# Minibinder design against low molecular weight protein arginine phosphatase

The target is the low molecular weight protein arginine phosphatase from Proteinivorax.

Target sequence: MILLVCTGNTCRSPLAAAYLDSITGEDVQVLSAGLMAFDDMPASEYSKKVAEEAGLDISKHKSKQVTQNLVKSAGLILTMTKAHKNTLLNTFPESKGKVYTLKEHSMLYNKDKRTSKSYDITDPFGRTKEEYMECFQEIKESLQHLGKK

Starting binder: ARRLRRLIREMERVGKRQGSEELLRLARQGRRLLDNFFRHNKDPEFIAEITGEAAKHAEAILRYYLQ

Here is the predicted structure of the unmutated complex.
Amino acid sequence: MILLVCTGNTCRSPLAAAYLDSITGEDVQVLSAGLMAFDDMPASEYSKKVAEEAGLDISKHKSKQVTQNLVKSAGLILTMTKAHKNTLLNTFPESKGKVYTLKEHSMLYNKDKRTSKSYDITDPFGRTKEEYMECFQEIKESLQHLGKK
Amino acid sequence: ARRLRRLIREMERVGKRQGSEELLRLARQGRRLLDNFFRHNKDPEFIAEITGEAAKHAEAILRYYLQ
């Protein structure tokens, strides 16, 4: 199981999980959760819209807080920022060795990688639809290496 | 972090005034999450980022209940 993590589990990680699920096979389970999430909140409206425009449906998404069981069940944990990664490592020491930011993980598997100045995908919450679209594009670019060809 | 604590307290106050068990549950969850977060995380920059992001979500919840 691959676990996508952001703070609230309503903006970035539902988009990331939906995209990753769409490019992986049915044998790959993809879930998302938040590090400081209020449970059972829907995905943000702009996240739903940008997902829909890409042919993805997150209209039934319900936010959830990351739990020790989710961390233990995950074989790979992908976070949006370094702060998310460090929070997971500090809160769940058992995550050591399987947590990366999306961009960091992408760079490990791209042999033609250029040096990146930032490993973070910034929070689009409260911003414009265009900023959500840019965020989603960064997410997709950072996950493409995990897809089936 | 101070903004997130203030928003969580406001969620509790509004939940009591409106008789909303759901908002009260969310406020209690917010307090537990923030307390646990500080037990494990001491880096001011990461604290500011995570609690700042969470505060935006708490504010949106409040706006929903206050409309």

All structures and outcomes here come from computational prediction and scoring of the interface, not from measurement.

## The rim and the surroundings of target Phe38

The first design makes the swaps V14A, H40K and A48E. Binder His40, on helix 2, rests against target Thr91, while Val14 and Ala48 have no stable contact with the target. The design is inferior by the score, so the starting binder remains the running best. Lys40 still meets Thr91, the other two positions stay off the interface, and binder Gln29 loses its hydrogen bond to the backbone of target Ala37. These small shifts do not clearly explain the result.

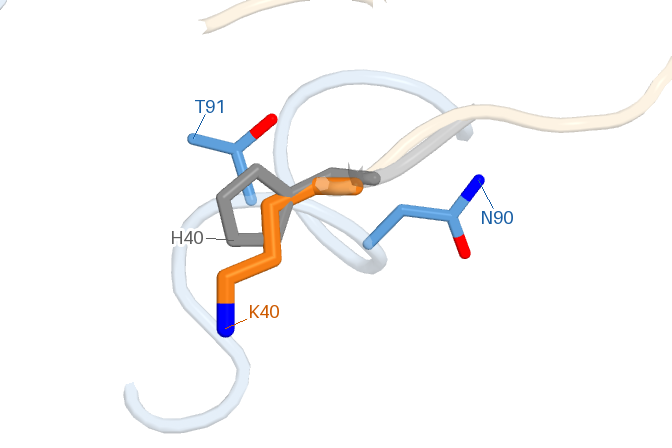
H40K beside target Asn90 and Thr91, with the old side chain in gray, the new one in orange and target residues in blue. Here and below, any dashes link polar atoms that lie close in one sampled model; the text goes by what most predictions agree on, which may be fewer bonds.

H57Q changes a helix 3 histidine that lies against target Gly8 and Phe125 and hydrogen-bonds to Thr10. The swap is predicted to be neutral and is not kept. Gln57 retains the bond to Thr10 and leans on target Phe38 instead, which suggests that an amide can stand in for the ring.

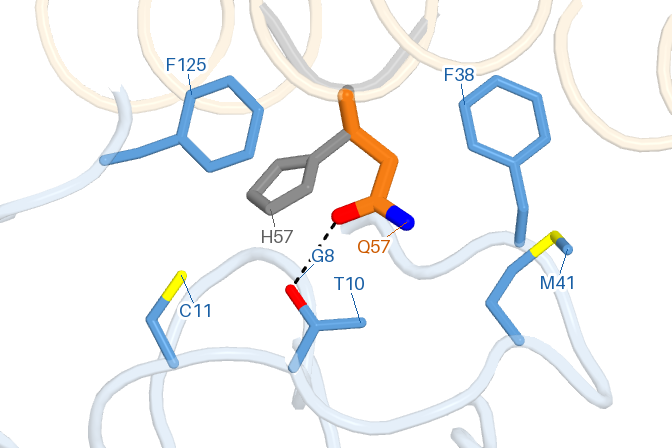
H57Q among target Gly8, Thr10, Phe38 and Phe125.

One turn along, I61S replaces an isoleucine that contacts target Phe38 and Met41. Predicted affinity falls. Ser61 reaches only Met41, and the contacts of binder His57 and Gln29 shift. A small polar side chain probably leaves this hydrophobic patch poorly covered.

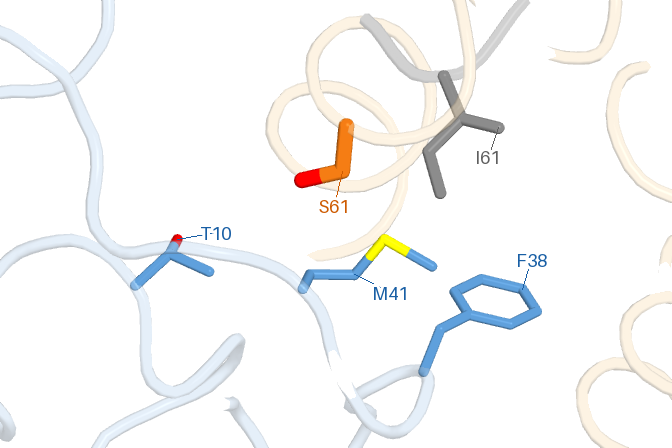
I61S with target Thr10, Phe38 and Met41.

## Around target Met36 and Thr7

L33I, F37H and I50L alter three binder residues that all touch target Met36. Leu33 also meets target Gln65, Phe37 meets Thr87, and Ile50 meets Ala83 and His84. The combination is predicted to impair binding severely. Ile33 keeps its partners, but His37 leaves Thr87 and hydrogen-bonds to the backbone of target Leu35, while Leu50 trades Ala83 and His84 for Thr7 and Thr87. Binder Leu34 loses Met36, and binder Glu49 loses its hydrogen bond to target Thr81. Disturbed packing around Met36 is a plausible cause, though no single swap can be blamed.

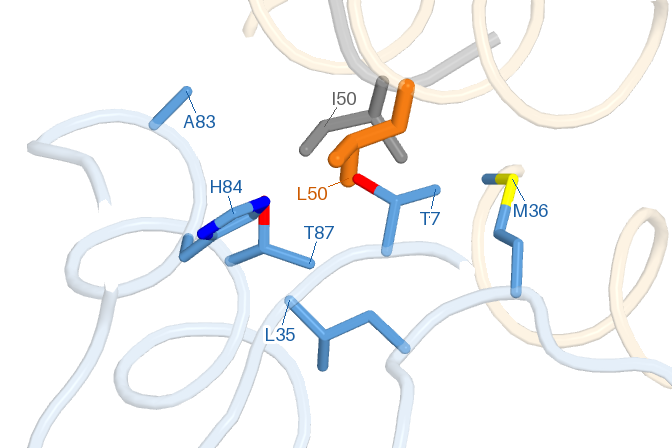
I50L amid target Thr7, Met36, Ala83, His84 and Thr87.

The next design combines L26Q, E53G and A58L. Binder Leu26 covers target Phe38 and Met41, and Ala58 also touches Phe38. Binder Glu53 hydrogen-bonds to target Thr7 and His84 and forms a salt bridge with Arg12, although it lies near the like-charged Asp123. Predicted affinity falls sharply. Gly53 only grazes Thr7, Gln26 gives up Met41 and bonds to the backbone of target Asp39, and Leu58 stays on Phe38 while binder Gln29 comes off it. The missing side chain at 53 and the altered packing around Phe38 may both contribute.

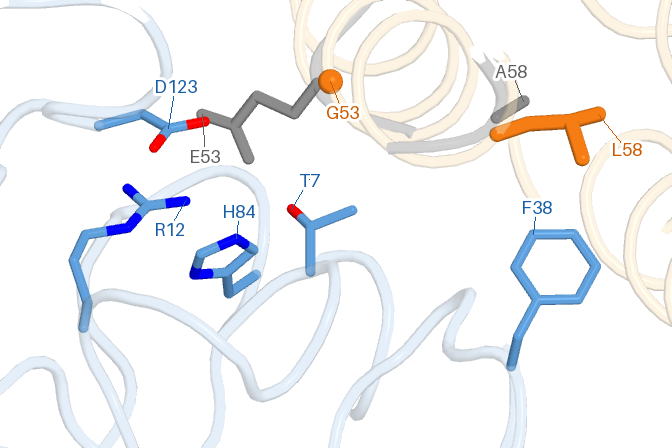
E53G and A58L with target Thr7, Arg12, Phe38, His84 and Asp123.

L33Y puts an aromatic ring in place of the leucine that touches target Met36 and Gln65. It is predicted to be deleterious. Tyr33 keeps Gln65 but loses Met36, perhaps because the ring is too large to settle against the methionine.

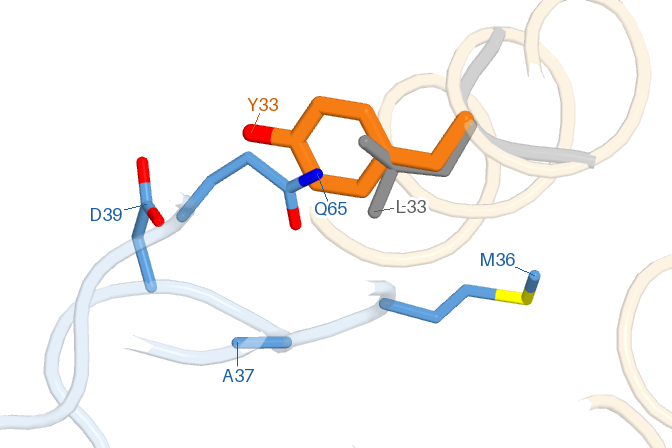
L33Y near target Met36, Ala37, Asp39 and Gln65.

## Helix 3 opposite target Thr81 and Asp123

F46D, E49P and E53R all lie on helix 3. Binder Phe46 rests on target Ala83 and Asn86, Glu49 hydrogen-bonds to target Thr81 and touches Ala83, and Glu53 sits among target Thr7, Arg12, His84 and Asp123. This design is superior by the score and becomes the running best. Asp46 keeps both neighbors and adds a hydrogen bond to Asn86, whereas Pro49 merely brushes Ala83. Arg53 forms a salt bridge with Asp123, lies along target Phe125 and hydrogen-bonds to Thr10, as binder His57 moves from those last two residues to target Phe38. Pairing with Asp123 may outweigh the new repulsion from Arg12, but the swaps are not tested separately.

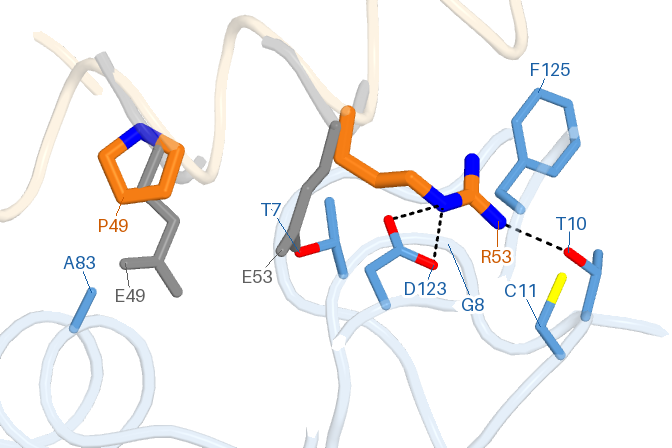
E53R and E49P with target Thr7, Thr10, Ala83, Asp123 and Phe125.

P49E returns glutamate to the position where proline makes only glancing contact with target Ala83. Predicted affinity rises, and the new running best differs from the start by just F46D and E53R. Glu49 regains its hydrogen bond to target Thr81 and lies against both Thr81 and Ala83, despite the nearby negative charge of target Asp120. Glutamate also suits a helix better, so the previous design apparently advanced in spite of its proline.

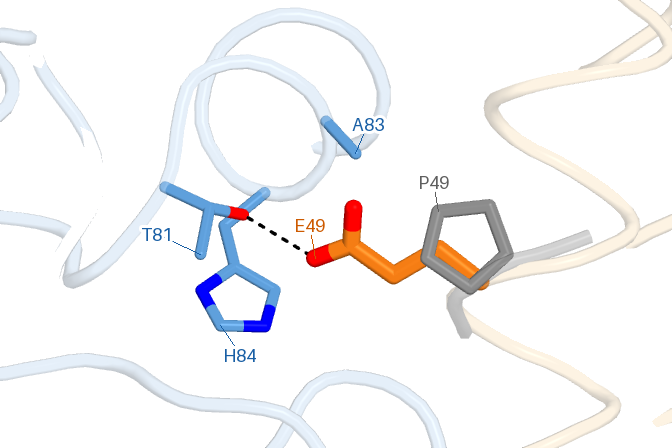
P49E facing target Thr81, Ala83 and His84.

E49D shortens this side chain, which contacts target Thr81 and Ala83, by one methylene group. The swap is predicted to impair binding. Asp49 touches Ala83 but no longer reaches Thr81. Since the charge is unchanged, length is the likely difference.

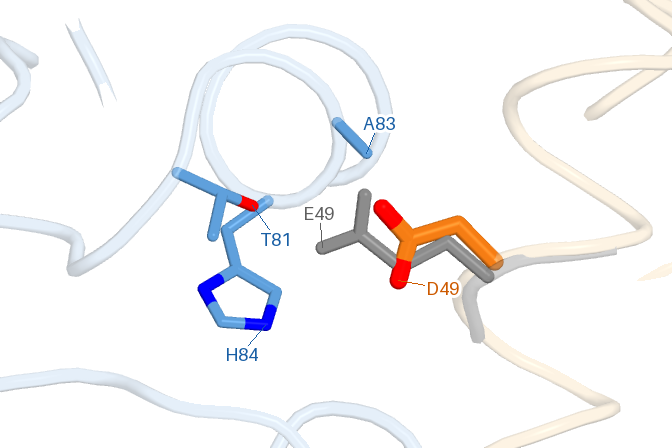
E49D beside target Thr81, Ala83 and His84.

## Helices 2 and 3 and the binder's N-terminus

R25L, F37W and A60V are made together. Binder Arg25 hydrogen-bonds to the backbone of target Asp39, Phe37 sits on target Met36 and Thr87, and Ala60 skims target Phe125. By the score, the design is far inferior to the running best. Leu25 has no lasting contact, Trp37 keeps the same partners, and Val60 meets Phe125 more fully, while binder Met11 loses target Phe38. The lost hydrogen bond or the added bulk could be responsible.

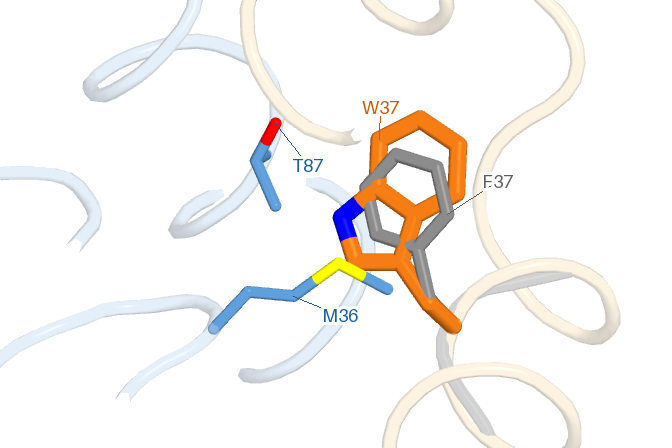
F37W against target Met36 and Thr87.

A1S changes the binder's first residue, which has no stable contact with the target. The swap is predicted to be beneficial and joins the running best. Ser1 makes no stable contact either, so the interface offers no explanation for the gain.

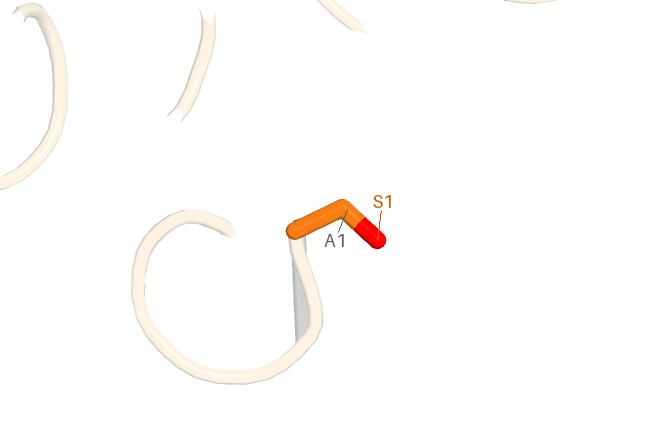
A1S, with no target residue near enough to be drawn.

E49R reverses the charge of the glutamate that bonds to target Thr81, touches Ala83 and sits near Asp120. Predicted affinity falls. Arg49 contacts only Ala83 and forms no salt bridge with Asp120, and binder Arg53 loses its hydrogen bond to target Thr10. Proline, aspartate and arginine all miss Thr81, so that bond seems to matter more than relief from the like charge.

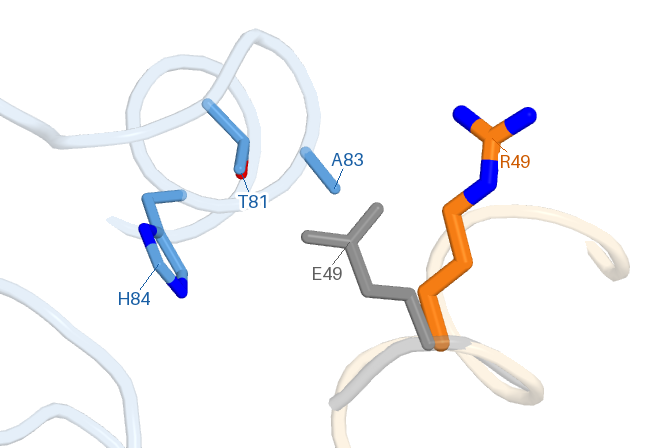
E49R next to target Thr81, Ala83 and His84.

## Packing over target Met36 and Phe38

L34P replaces a helix 2 leucine that lies against target Met36. It is predicted to be strongly deleterious. Pro34 hardly reaches Met36, and the effects spread: binder Leu33 leaves target Gln65, and binder Asn41 loses its hydrogen bond to target Asn90. Proline lacks the backbone NH needed within a helix, so it probably distorts helix 2 as well as removing hydrophobic contact.

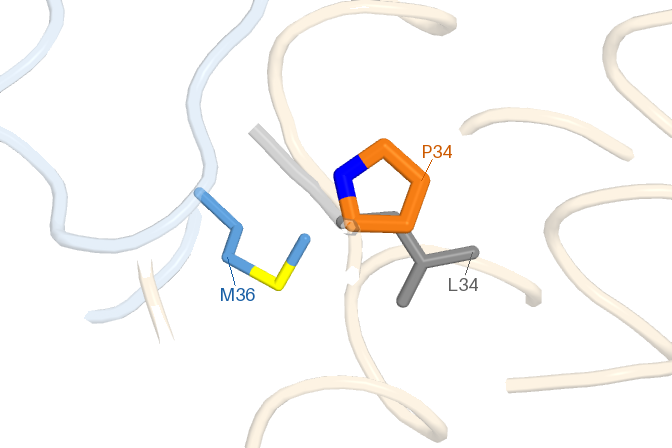
L34P opposite target Met36.

L33V trims the neighboring leucine, which contacts target Met36 and Gln65. Predicted affinity is essentially unchanged, and the running best keeps Leu33. Val33 holds both partners, unlike tyrosine, suggesting that a modest aliphatic side chain is enough. The bond from binder Gln29 to the backbone of target Ala37 is lost here too, so that loss alone is unlikely to explain the earlier setbacks.

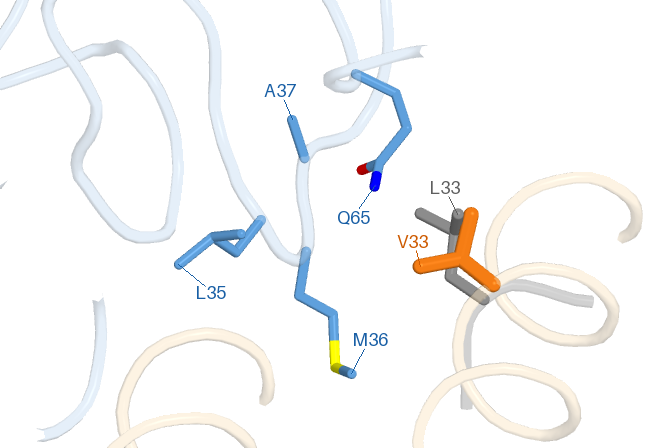
L33V with target Leu35, Met36, Ala37 and Gln65.

Another design joins M11F, F37L and E49D. Binder Met11, on helix 1, touches target Phe38, Phe37 spans target Met36 and Thr87, and Glu49 bonds to target Thr81. The result is inferior by the score. Phe11 stays on Phe38, Leu37 keeps Met36 but not Thr87, and Asp49 again misses Thr81. E49D is unfavorable alone and could account for the decline, leaving the effects of the other two swaps uncertain.

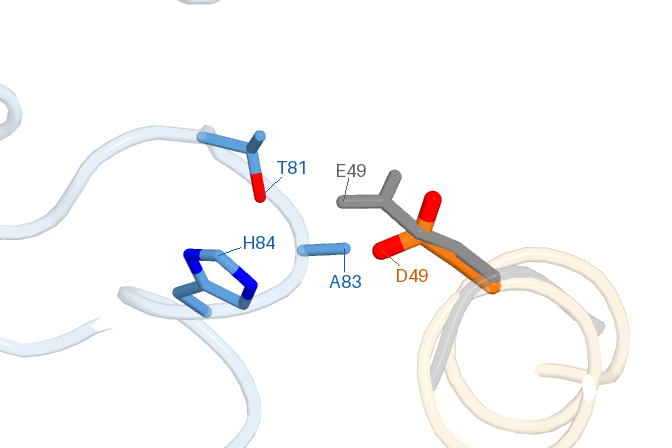
E49D, from the combined design, with target Thr81, Ala83 and His84.

D46S, I50E and A54V run along one face of helix 3. Binder Asp46 touches target Ala83 and bonds to Asn86, Ile50 contacts target Met36 and Ala83, and Ala54 sits on Met36. Together they are predicted to impair binding greatly. Ser46 loses the Asn86 bond, Glu50 leaves both partners to hydrogen-bond with target Thr7, and Val54 touches target Phe38 as well as Met36. Binder Leu34 also loses Met36. A charge in this hydrophobic cluster is a likely cost, though the lost bond and the extra bulk may add to it.

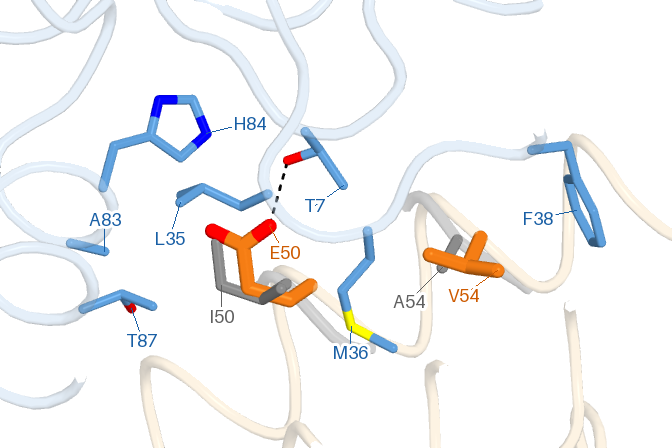
I50E and A54V among target Thr7, Met36, Phe38 and Ala83.

## The whole interface

The best design overall carries A1S, F46D and E53R. It is far superior to the starting binder by the score, and its interface is predicted with confidence.

Final binder: SRRLRRLIREMERVGKRQGSEELLRLARQGRRLLDNFFRHNKDPEDIAEITGRAAKHAEAILRYYLQ

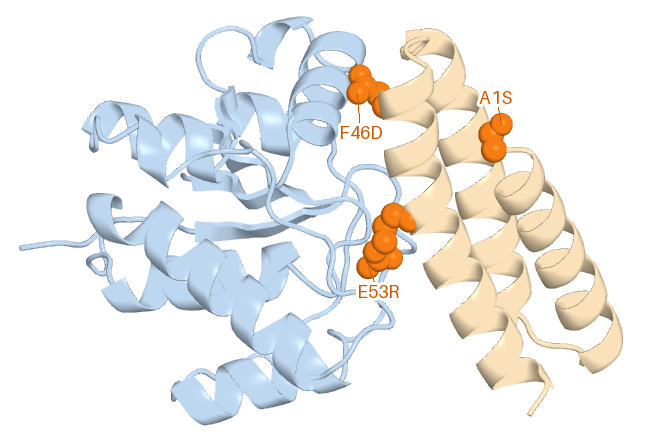
The final complex, with the target in pale blue, the binder in pale orange and the side chains that differ from the start as orange spheres.

The predictions favor a binder that covers target Met36 and Phe38 with hydrophobic side chains. Binder Leu33, Leu34, Phe37, Ile50 and Ala54 surround Met36, while Met11, Leu26, Ala58 and Ile61 cover Phe38, with Gln29 hydrogen-bonding to the adjacent target backbone. Position 33 accepts valine, and position 57 accepts glutamine, at least in the starting binder.

Along helix 3, they favor polar side chains that reach specific partners. The clearest case is glutamate at 49, bonded to target Thr81. Aspartate at 46, bonded to target Asn86, and arginine at 53, paired with target Asp123, are supported only as a pair. Serine at position 1 is also favored, for no evident structural reason.

The predictions argue against proline at 34, tyrosine at 33, serine at 61, and proline, aspartate or arginine at 49. Glycine at 53 and a charge at 50 also look risky, although each appears only alongside other swaps.